Engineer: The target is the thioredoxin domain of peroxiredoxin from Nanoarchaeum equitans: VVLGQKFPEVEVQTTHGRMRLPDHYRGKWFVLFSHPADFTPVCTTEFVEFARNYDKFKAMNTELIGLSIDQVFSHIKWIEWIKEKFNVEIPFPVIADDQGELARMLGMISPYKGTNTVRAVFIVDPEGYIRAMLYYPQETGRNIPEILRLVEALQT

The starting minibinder is: GNSAEKLSLFDILLRFFARYIKSGDEDDIDDEEFLREVRNSPNFKQSGRIELLSKKGGPLTLEVDADDPDLTPERLLEKARKFLRDYLNN

Folding the sequences together gives this model.
Amino acid sequence: VVLGQKFPEVEVQTTHGRMRLPDHYRGKWFVLFSHPADFTPVCTTEFVEFARNYDKFKAMNTELIGLSIDQVFSHIKWIEWIKEKFNVEIPFPVIADDQGELARMLGMISPYKGTNTVRAVFIVDPEGYIRAMLYYPQETGRNIPEILRLVEALQT
Amino acid sequence: GNSAEKLSLFDILLRFFARYIKSGDEDDIDDEEFLREVRNSPNFKQSGRIELLSKKGGPLTLEVDADDPDLTPERLLEKARKFLRDYLNN
């Protein structure tokens, strides 16, 4: 994957059904973010914060989509659990990349932590071009308002 | 400050990049604020990579290696300033 090139054309299975990227989001920006594993404390906090900021992303013509190597049923149960525990609905799809194919294309597989994905963020413009790739430290949760500010800046 | 949020290294970098990208002026970088934020970060020696496409289409990469023995707040500021200068020129 190369910055400034089109996001790879792939069909993905998500909690919202199957879709083809990047064309599903043509005309909109999208932020694809990976997480190491469902049901873990840092990842759960991040998902809640993405959900609480969802309307701000939408106001900037920007969609959200998550990714991990967990199976789609894990994502579904995790999202149900988040709603029950935190009274927060997760409004965006989560990709089940259970064979790691997309994560490998995007450089999201940790060489030191088995097959789990890293904490990465890809910002893709309305024509499907990759405008930013962020590969965060493994141990630190991401600050979603700062991602929002970067997306806004890239749109100017 | 009493309401100041403690940010990770990556959050600090993204905040300053977003500000500079919007202004387009390297002189808008507040060196003292950057250094203060980094020095107050709970663990600034972290590994990660930021890749941005400049407005002229040039790919830019900033990489931070936690194992770099020369990693200091001042060295991070130098890297951030170079990255932002390159953003305007590429």

Analyst: Every structure and outcome here is a computed prediction, untested by experiment.

Engineer: What does S8->D/R15->E do to the binder?

Analyst: Predicted affinity is essentially unchanged. Binder R15 forms a salt bridge with target E146, whereas E15 puts like charges together, and binder D11 loses its hydrogen bond to the target's N143 backbone. D8 only grazes the target. Relief of repulsion between R15 and target R149 may compensate. The starting sequence remains the working design.

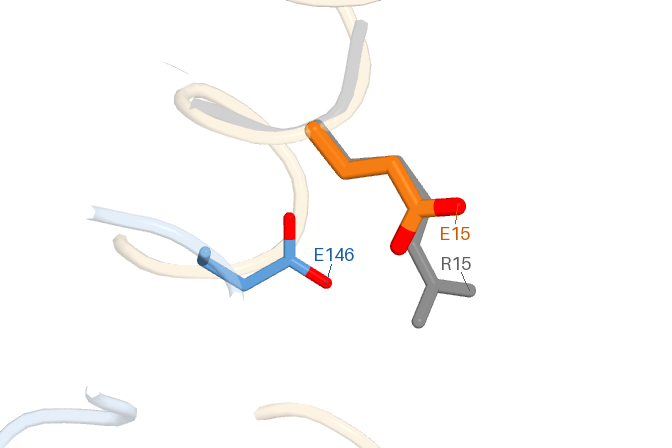
Close-up of R15->E and target E146, with the old side chain gray, the new one orange and the target blue. The close-ups each come from a single predicted structure, whose polar contacts are dashed; a bond that most other predictions lack is treated as absent in the text.

Engineer: And L14->T/F17->L, in the first helix?

Analyst: This mutant is predicted to bind better and becomes the working design. L14 rests against target L134, while the smaller T14 contacts target E146 and L150 and hydrogen-bonds to Y136. L17 brushes target L150, which binder A18 now reaches too. Smaller side chains may let the helix settle closer, though neither substitution can be credited alone.

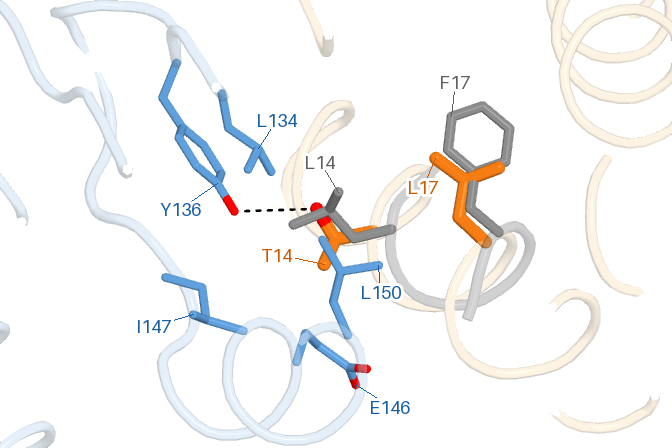
L14->T/F17->L with target L134, Y136, E146 and L150.

Engineer: How does R15->H/Q46->Y compare with that?

Analyst: Predicted affinity decreases, so we keep the working design. H15 replaces the salt bridge to target E146 with a hydrogen bond. In the binder's loop, Y46 spreads over target P137, E139 and T140 but lacks glutamine's hydrogen bond to T140. The ring may suit this edge poorly despite covering more of it.

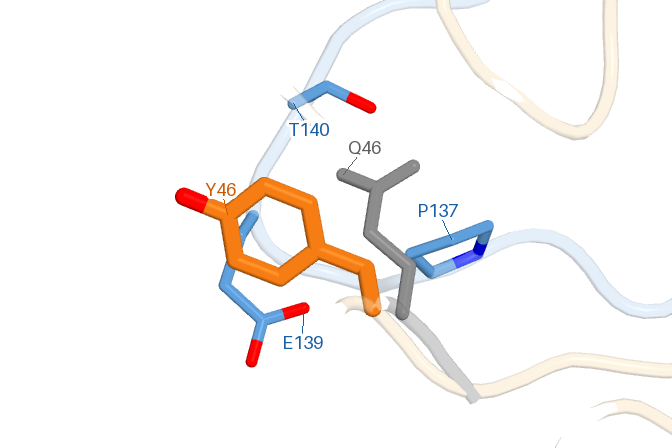
Q46->Y with target P137, E139 and T140.

Engineer: What about L53->R/Y87->H?

Analyst: It is predicted to impair binding. On the binder's first strand, R53 keeps the backbone hydrogen bond to target R131 but loses leucine's packing against L3 and R131. In the third helix, H87 gives up tyrosine's contact with target L154. Lost hydrophobic contact is a plausible cause.

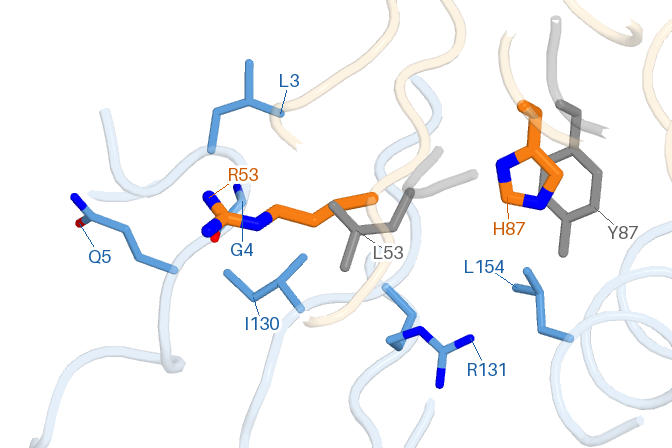
L53->R/Y87->H with target L3, G4, R131 and L154.

Engineer: And F10->L/K82->Q?

Analyst: Predicted binding stays about level, and the working design stands. Binder F10 touches target Y136 and P137, while L10 keeps only Y136. Position 82 has no stable target contact either way. An aromatic ring seems unnecessary at position 10.

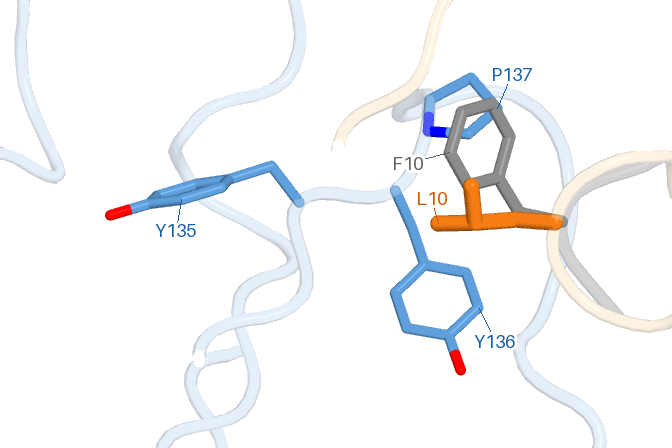
F10->L with target Y135, Y136 and P137.

Engineer: What happens with R15->K/I21->Q?

Analyst: The mutant is predicted to bind much worse. K15 stays positive but forms no salt bridge with target E146, and Q21 sets a polar amide against target A153 in place of a hydrophobic side chain. Binder T14 also loses hold of target Y136, E146 and L150, suggesting that the helix sits less snugly.

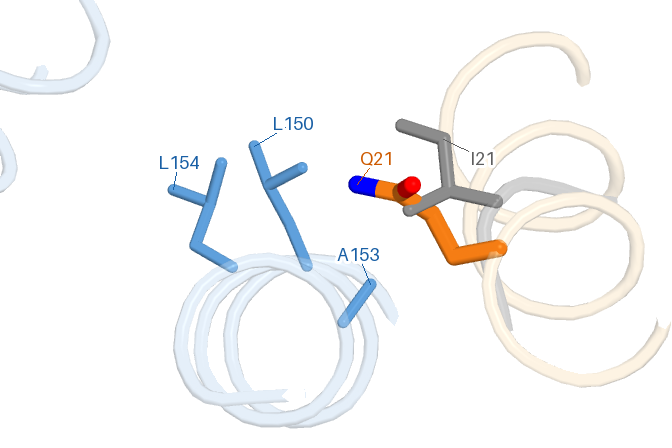
I21->Q with target L150, A153 and L154.

Engineer: And A18->P/E51->R?

Analyst: Predicted affinity decreases sharply, and the binder has no reliable placement from which to read new contacts. Previously, A18 nestles against target R149 and L150, and E51 pairs with the M133 backbone. Proline may disrupt the helix, although the charge reversal could also contribute.

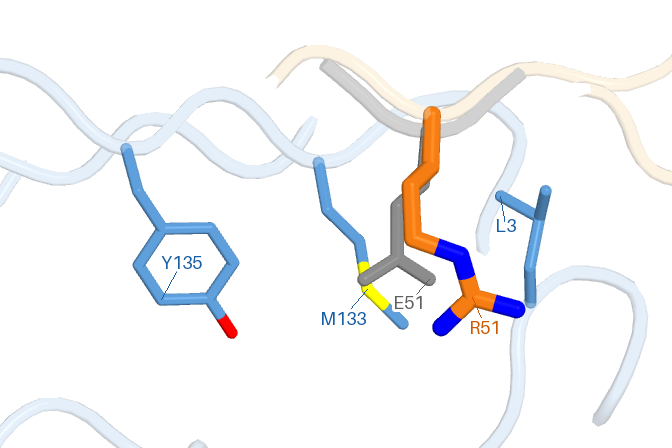
E51->R with target L3, M133 and Y135.

Engineer: What does S47->P/L53->K give?

Analyst: It is predicted to bind worse. P47, like serine, only skims target Y136 and P137. K53 retains the backbone bond to target R131 but loses the packing against L3, G4 and R131. As with arginine, a charged side chain appears to replace leucine poorly.

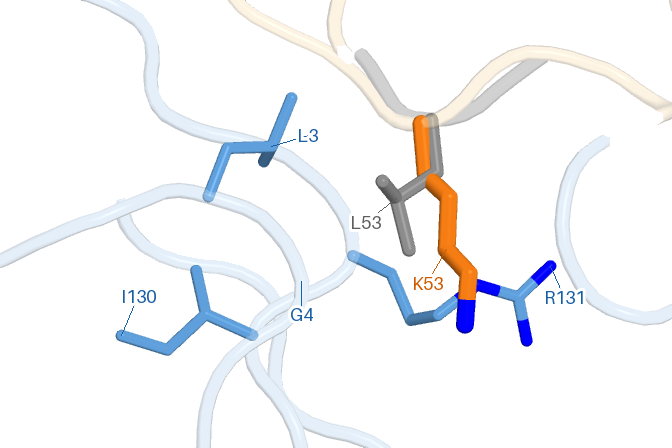
L53->K with target L3, G4 and R131.

Engineer: How about F10->V/S47->E?

Analyst: Predicted affinity hardly moves, so neither substitution is kept. V10 holds target Y136 and lets go of P137, while E47 stays at the fringe. Binder T14's hydrogen bond to target Y136 disappears, as it does with F10->L/K82->Q, so that bond looks dispensable.

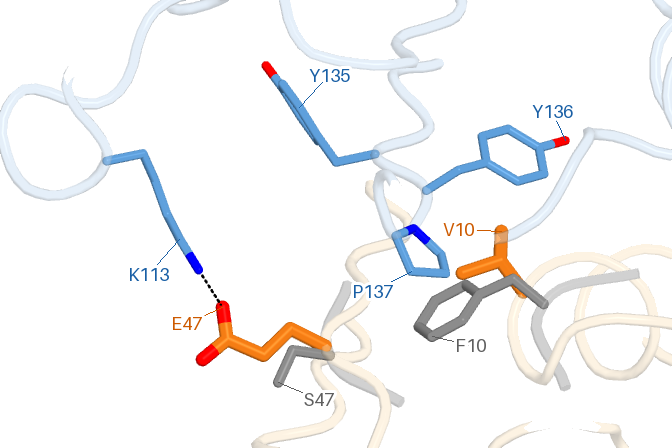
F10->V/S47->E with target Y135, Y136 and P137.

Engineer: And L7->V/L60->N?

Analyst: This pair is predicted to impair binding. In the loop before the first helix, L7 leans on target N143, which the shorter valine no longer reaches. Position 60, on the second strand, only brushes target L3 either way, but asparagine could weaken the binder's own packing.

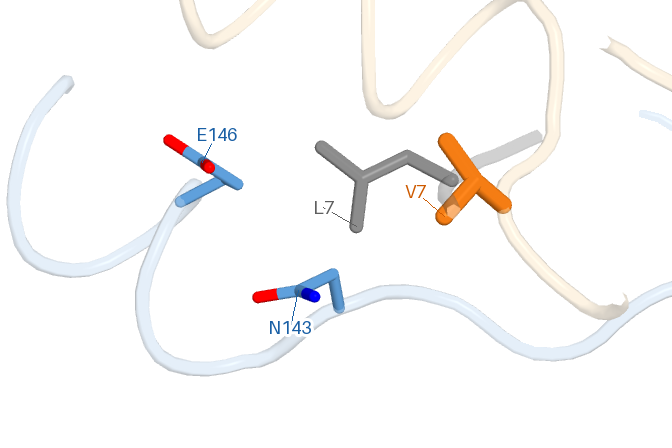
L7->V with target N143 and E146.

Engineer: What about Y20->F/L84->M?

Analyst: Predicted affinity increases, making this the working design. Neither position, in the first and third helices, has a lasting target contact before or after, and the T14 hydrogen bond to target Y136 is lost. The contacts do not explain the gain; packing within the binder might.

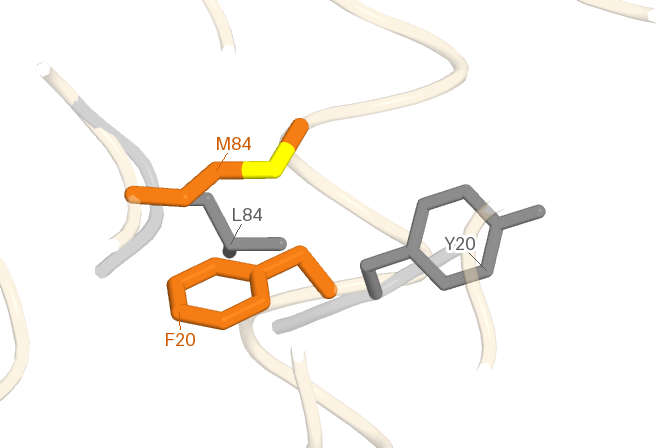
Y20->F/L84->M, with no target residue near enough to show.

Engineer: From there, what does Q46->L/E51->D do?

Analyst: The mutant is predicted to bind worse. L46 touches target P137 and E139 but cannot make glutamine's hydrogen bond to T140. D51 preserves both backbone pairing and packing with target M133. The visible change is mainly at position 46, though the shorter acid may matter too.

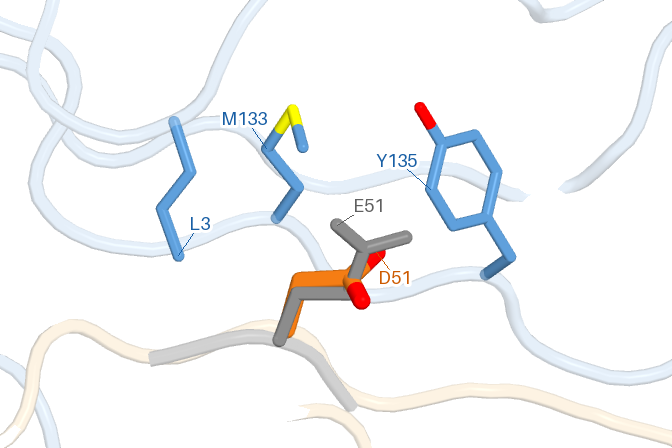
E51->D with target L3, M133 and Y135.

Engineer: And G1->A/Q46->I?

Analyst: Predicted affinity decreases steeply. The binder's first residue has no settled target contact in either form, while I46 keeps target P137 and loses the bond to T140. Together with the tyrosine and leucine mutants, this suggests a preference for glutamine's flexible, polar side chain.

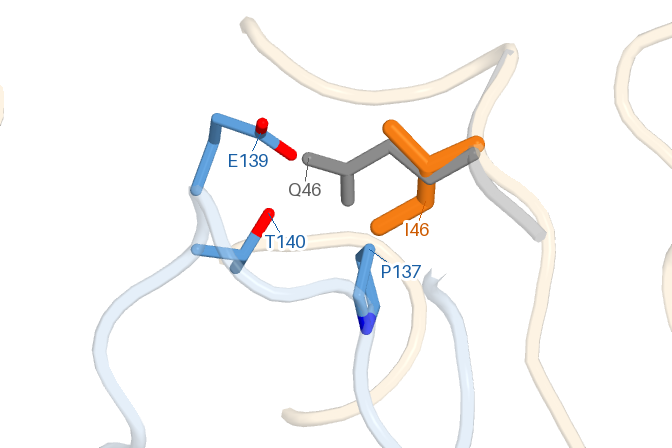
Q46->I with target P137, E139 and T140.

Engineer: How does R15->L/K22->E fare?

Analyst: It is predicted to impair binding severely. L15 lies against target E146 and R149 but forms no salt bridge. E22 turns lysine's salt bridge with target E152 into a meeting of like charges. Since the earlier mutant containing E15 is tolerated, the reversal at position 22, or the combined loss, may be responsible.

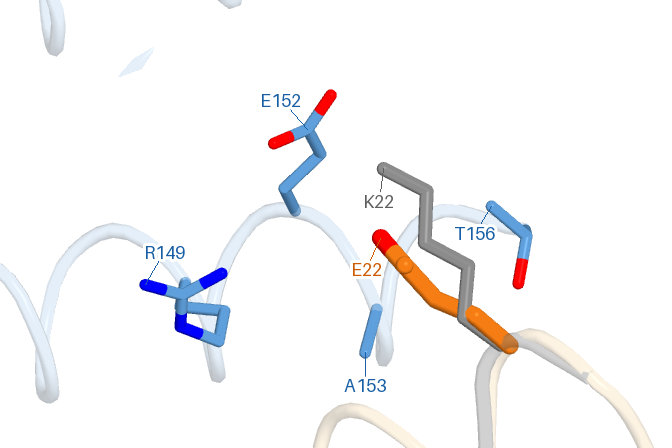
K22->E with target R149, E152 and A153.

Engineer: What about A18->M/R49->M?

Analyst: This mutant is predicted to bind far worse. M18 adds target A153 to alanine's contacts, and M49 adds target Y112 while keeping the strand pairing with Y135. Extra contact does not ensure a better fit: methionine may crowd the helix at position 18, or the loss of arginine may be costly.

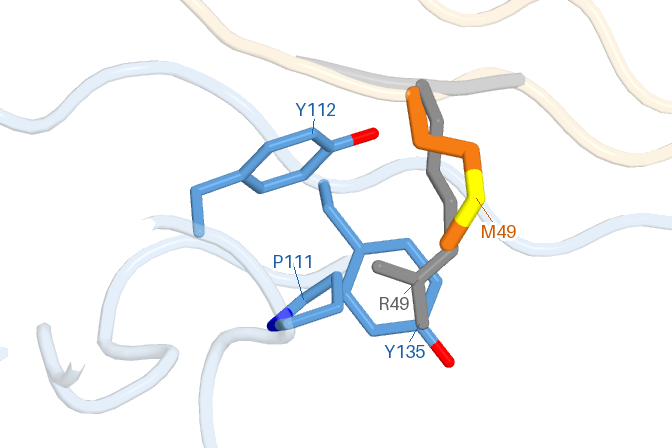
R49->M with target Y112 and Y135.

Engineer: And A18->N/L53->V?

Analyst: Predicted affinity decreases greatly. N18 hydrogen-bonds to target E146, but binder R15 loses its salt bridge there and T14 loses contact with target E146 and L150. V53 gives up target G4 while gaining packing and a backbone bond with R131. Asparagine may displace its helix neighbours, consistent with a site that has little room beyond alanine.

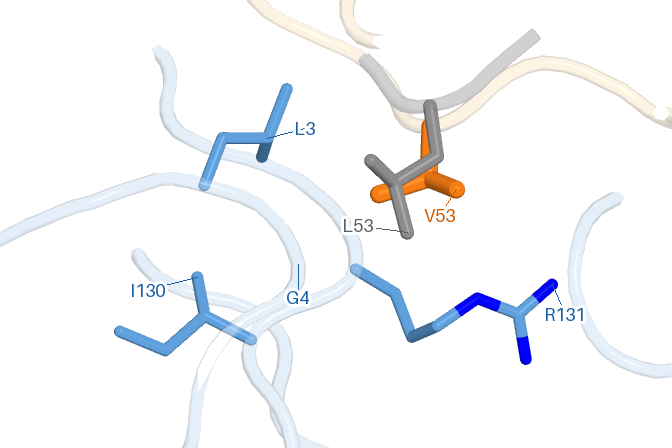
L53->V with target L3, G4 and R131.

Engineer: What does R49->V/I50->V do?

Analyst: It is predicted to bind much worse. V49 still pairs with and touches target Y135, and V50 still meets L134, so the contacts offer no clear explanation. Shorter side chains may cover the target's strand less fully, and, as in the methionine mutant, arginine's charge is gone.

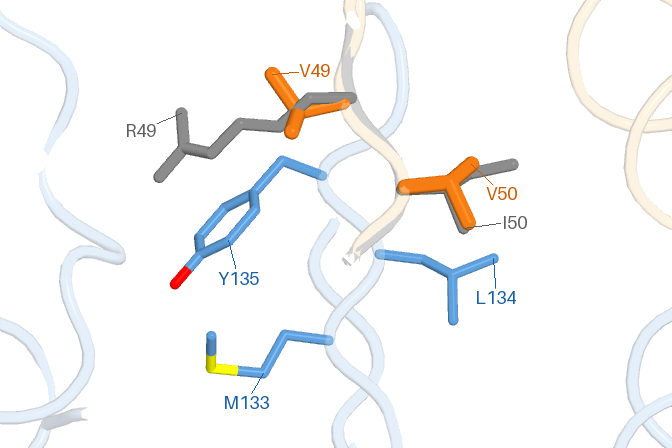
R49->V/I50->V with target M133, L134 and Y135.

Engineer: And F10->I/F44->M?

Analyst: This pair is predicted to improve binding and becomes the working design. I10 keeps both target Y136 and P137, unlike leucine or valine. Binder S8 gains target P137, and T14 gains L134. M44, like the phenylalanine before it, makes no stable target contact, but could still contribute. Binder Q46 loses its bond to target T140, so that bond alone is unlikely to explain the preference for glutamine.

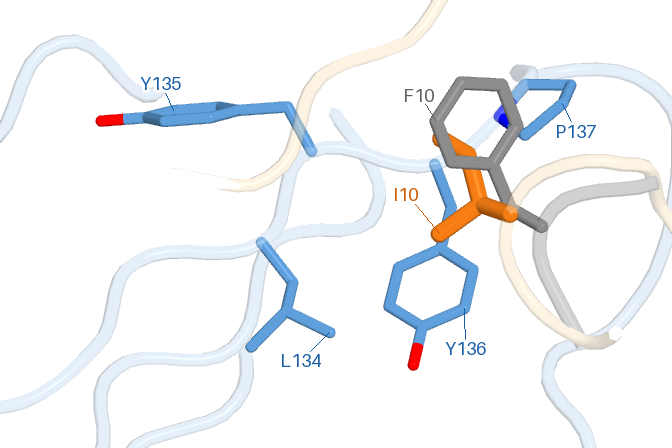
F10->I with target L134, Y136 and P137.

Engineer: Which design is best overall?

Analyst: That one, carrying F10->I/L14->T/F17->L/Y20->F/F44->M/L84->M. It is predicted to bind far better than the start, with a confidently modelled interface: GNSAEKLSLIDILTRFLARFIKSGDEDDIDDEEFLREVRNSPNMKQSGRIELLSKKGGPLTLEVDADDPDLTPERLLEKARKFMRDYLNN

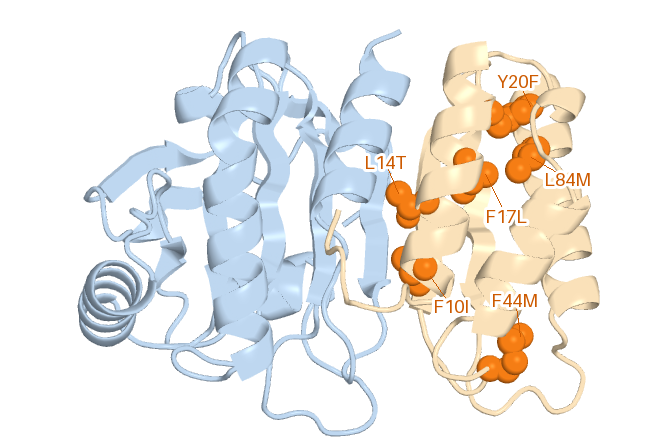
The final complex, with the target pale blue, the binder pale orange and side chains that differ from the start as orange spheres.

Engineer: So what does this target want from a binder?

Analyst: The predictions favor a strand paired with the target's M133 and Y135 backbone, beside a closely fitted helix. On the binder's strand, they favor long side chains at R49 and E51, with hydrophobic I50, L52 and L53 covering target L134, A132 and L3. On the helix, they favor isoleucine at position 10 against target Y136 and P137, small T14 and A18 against L150, and hydrophobic I21 against A153. Positive K22 and R15 complement target E152 and E146, although R15 appears more negotiable. At the edges, binder L7 and D11 meet target N143, and Q46 meets P137.

The predictions disfavor proline or larger residues at binder position 18, charged or shorter residues at 53, hydrophobic or aromatic replacements at 46, an acid at 22, and trimming positions 49 and 50. Because substitutions come in pairs, each single-position preference remains an inference.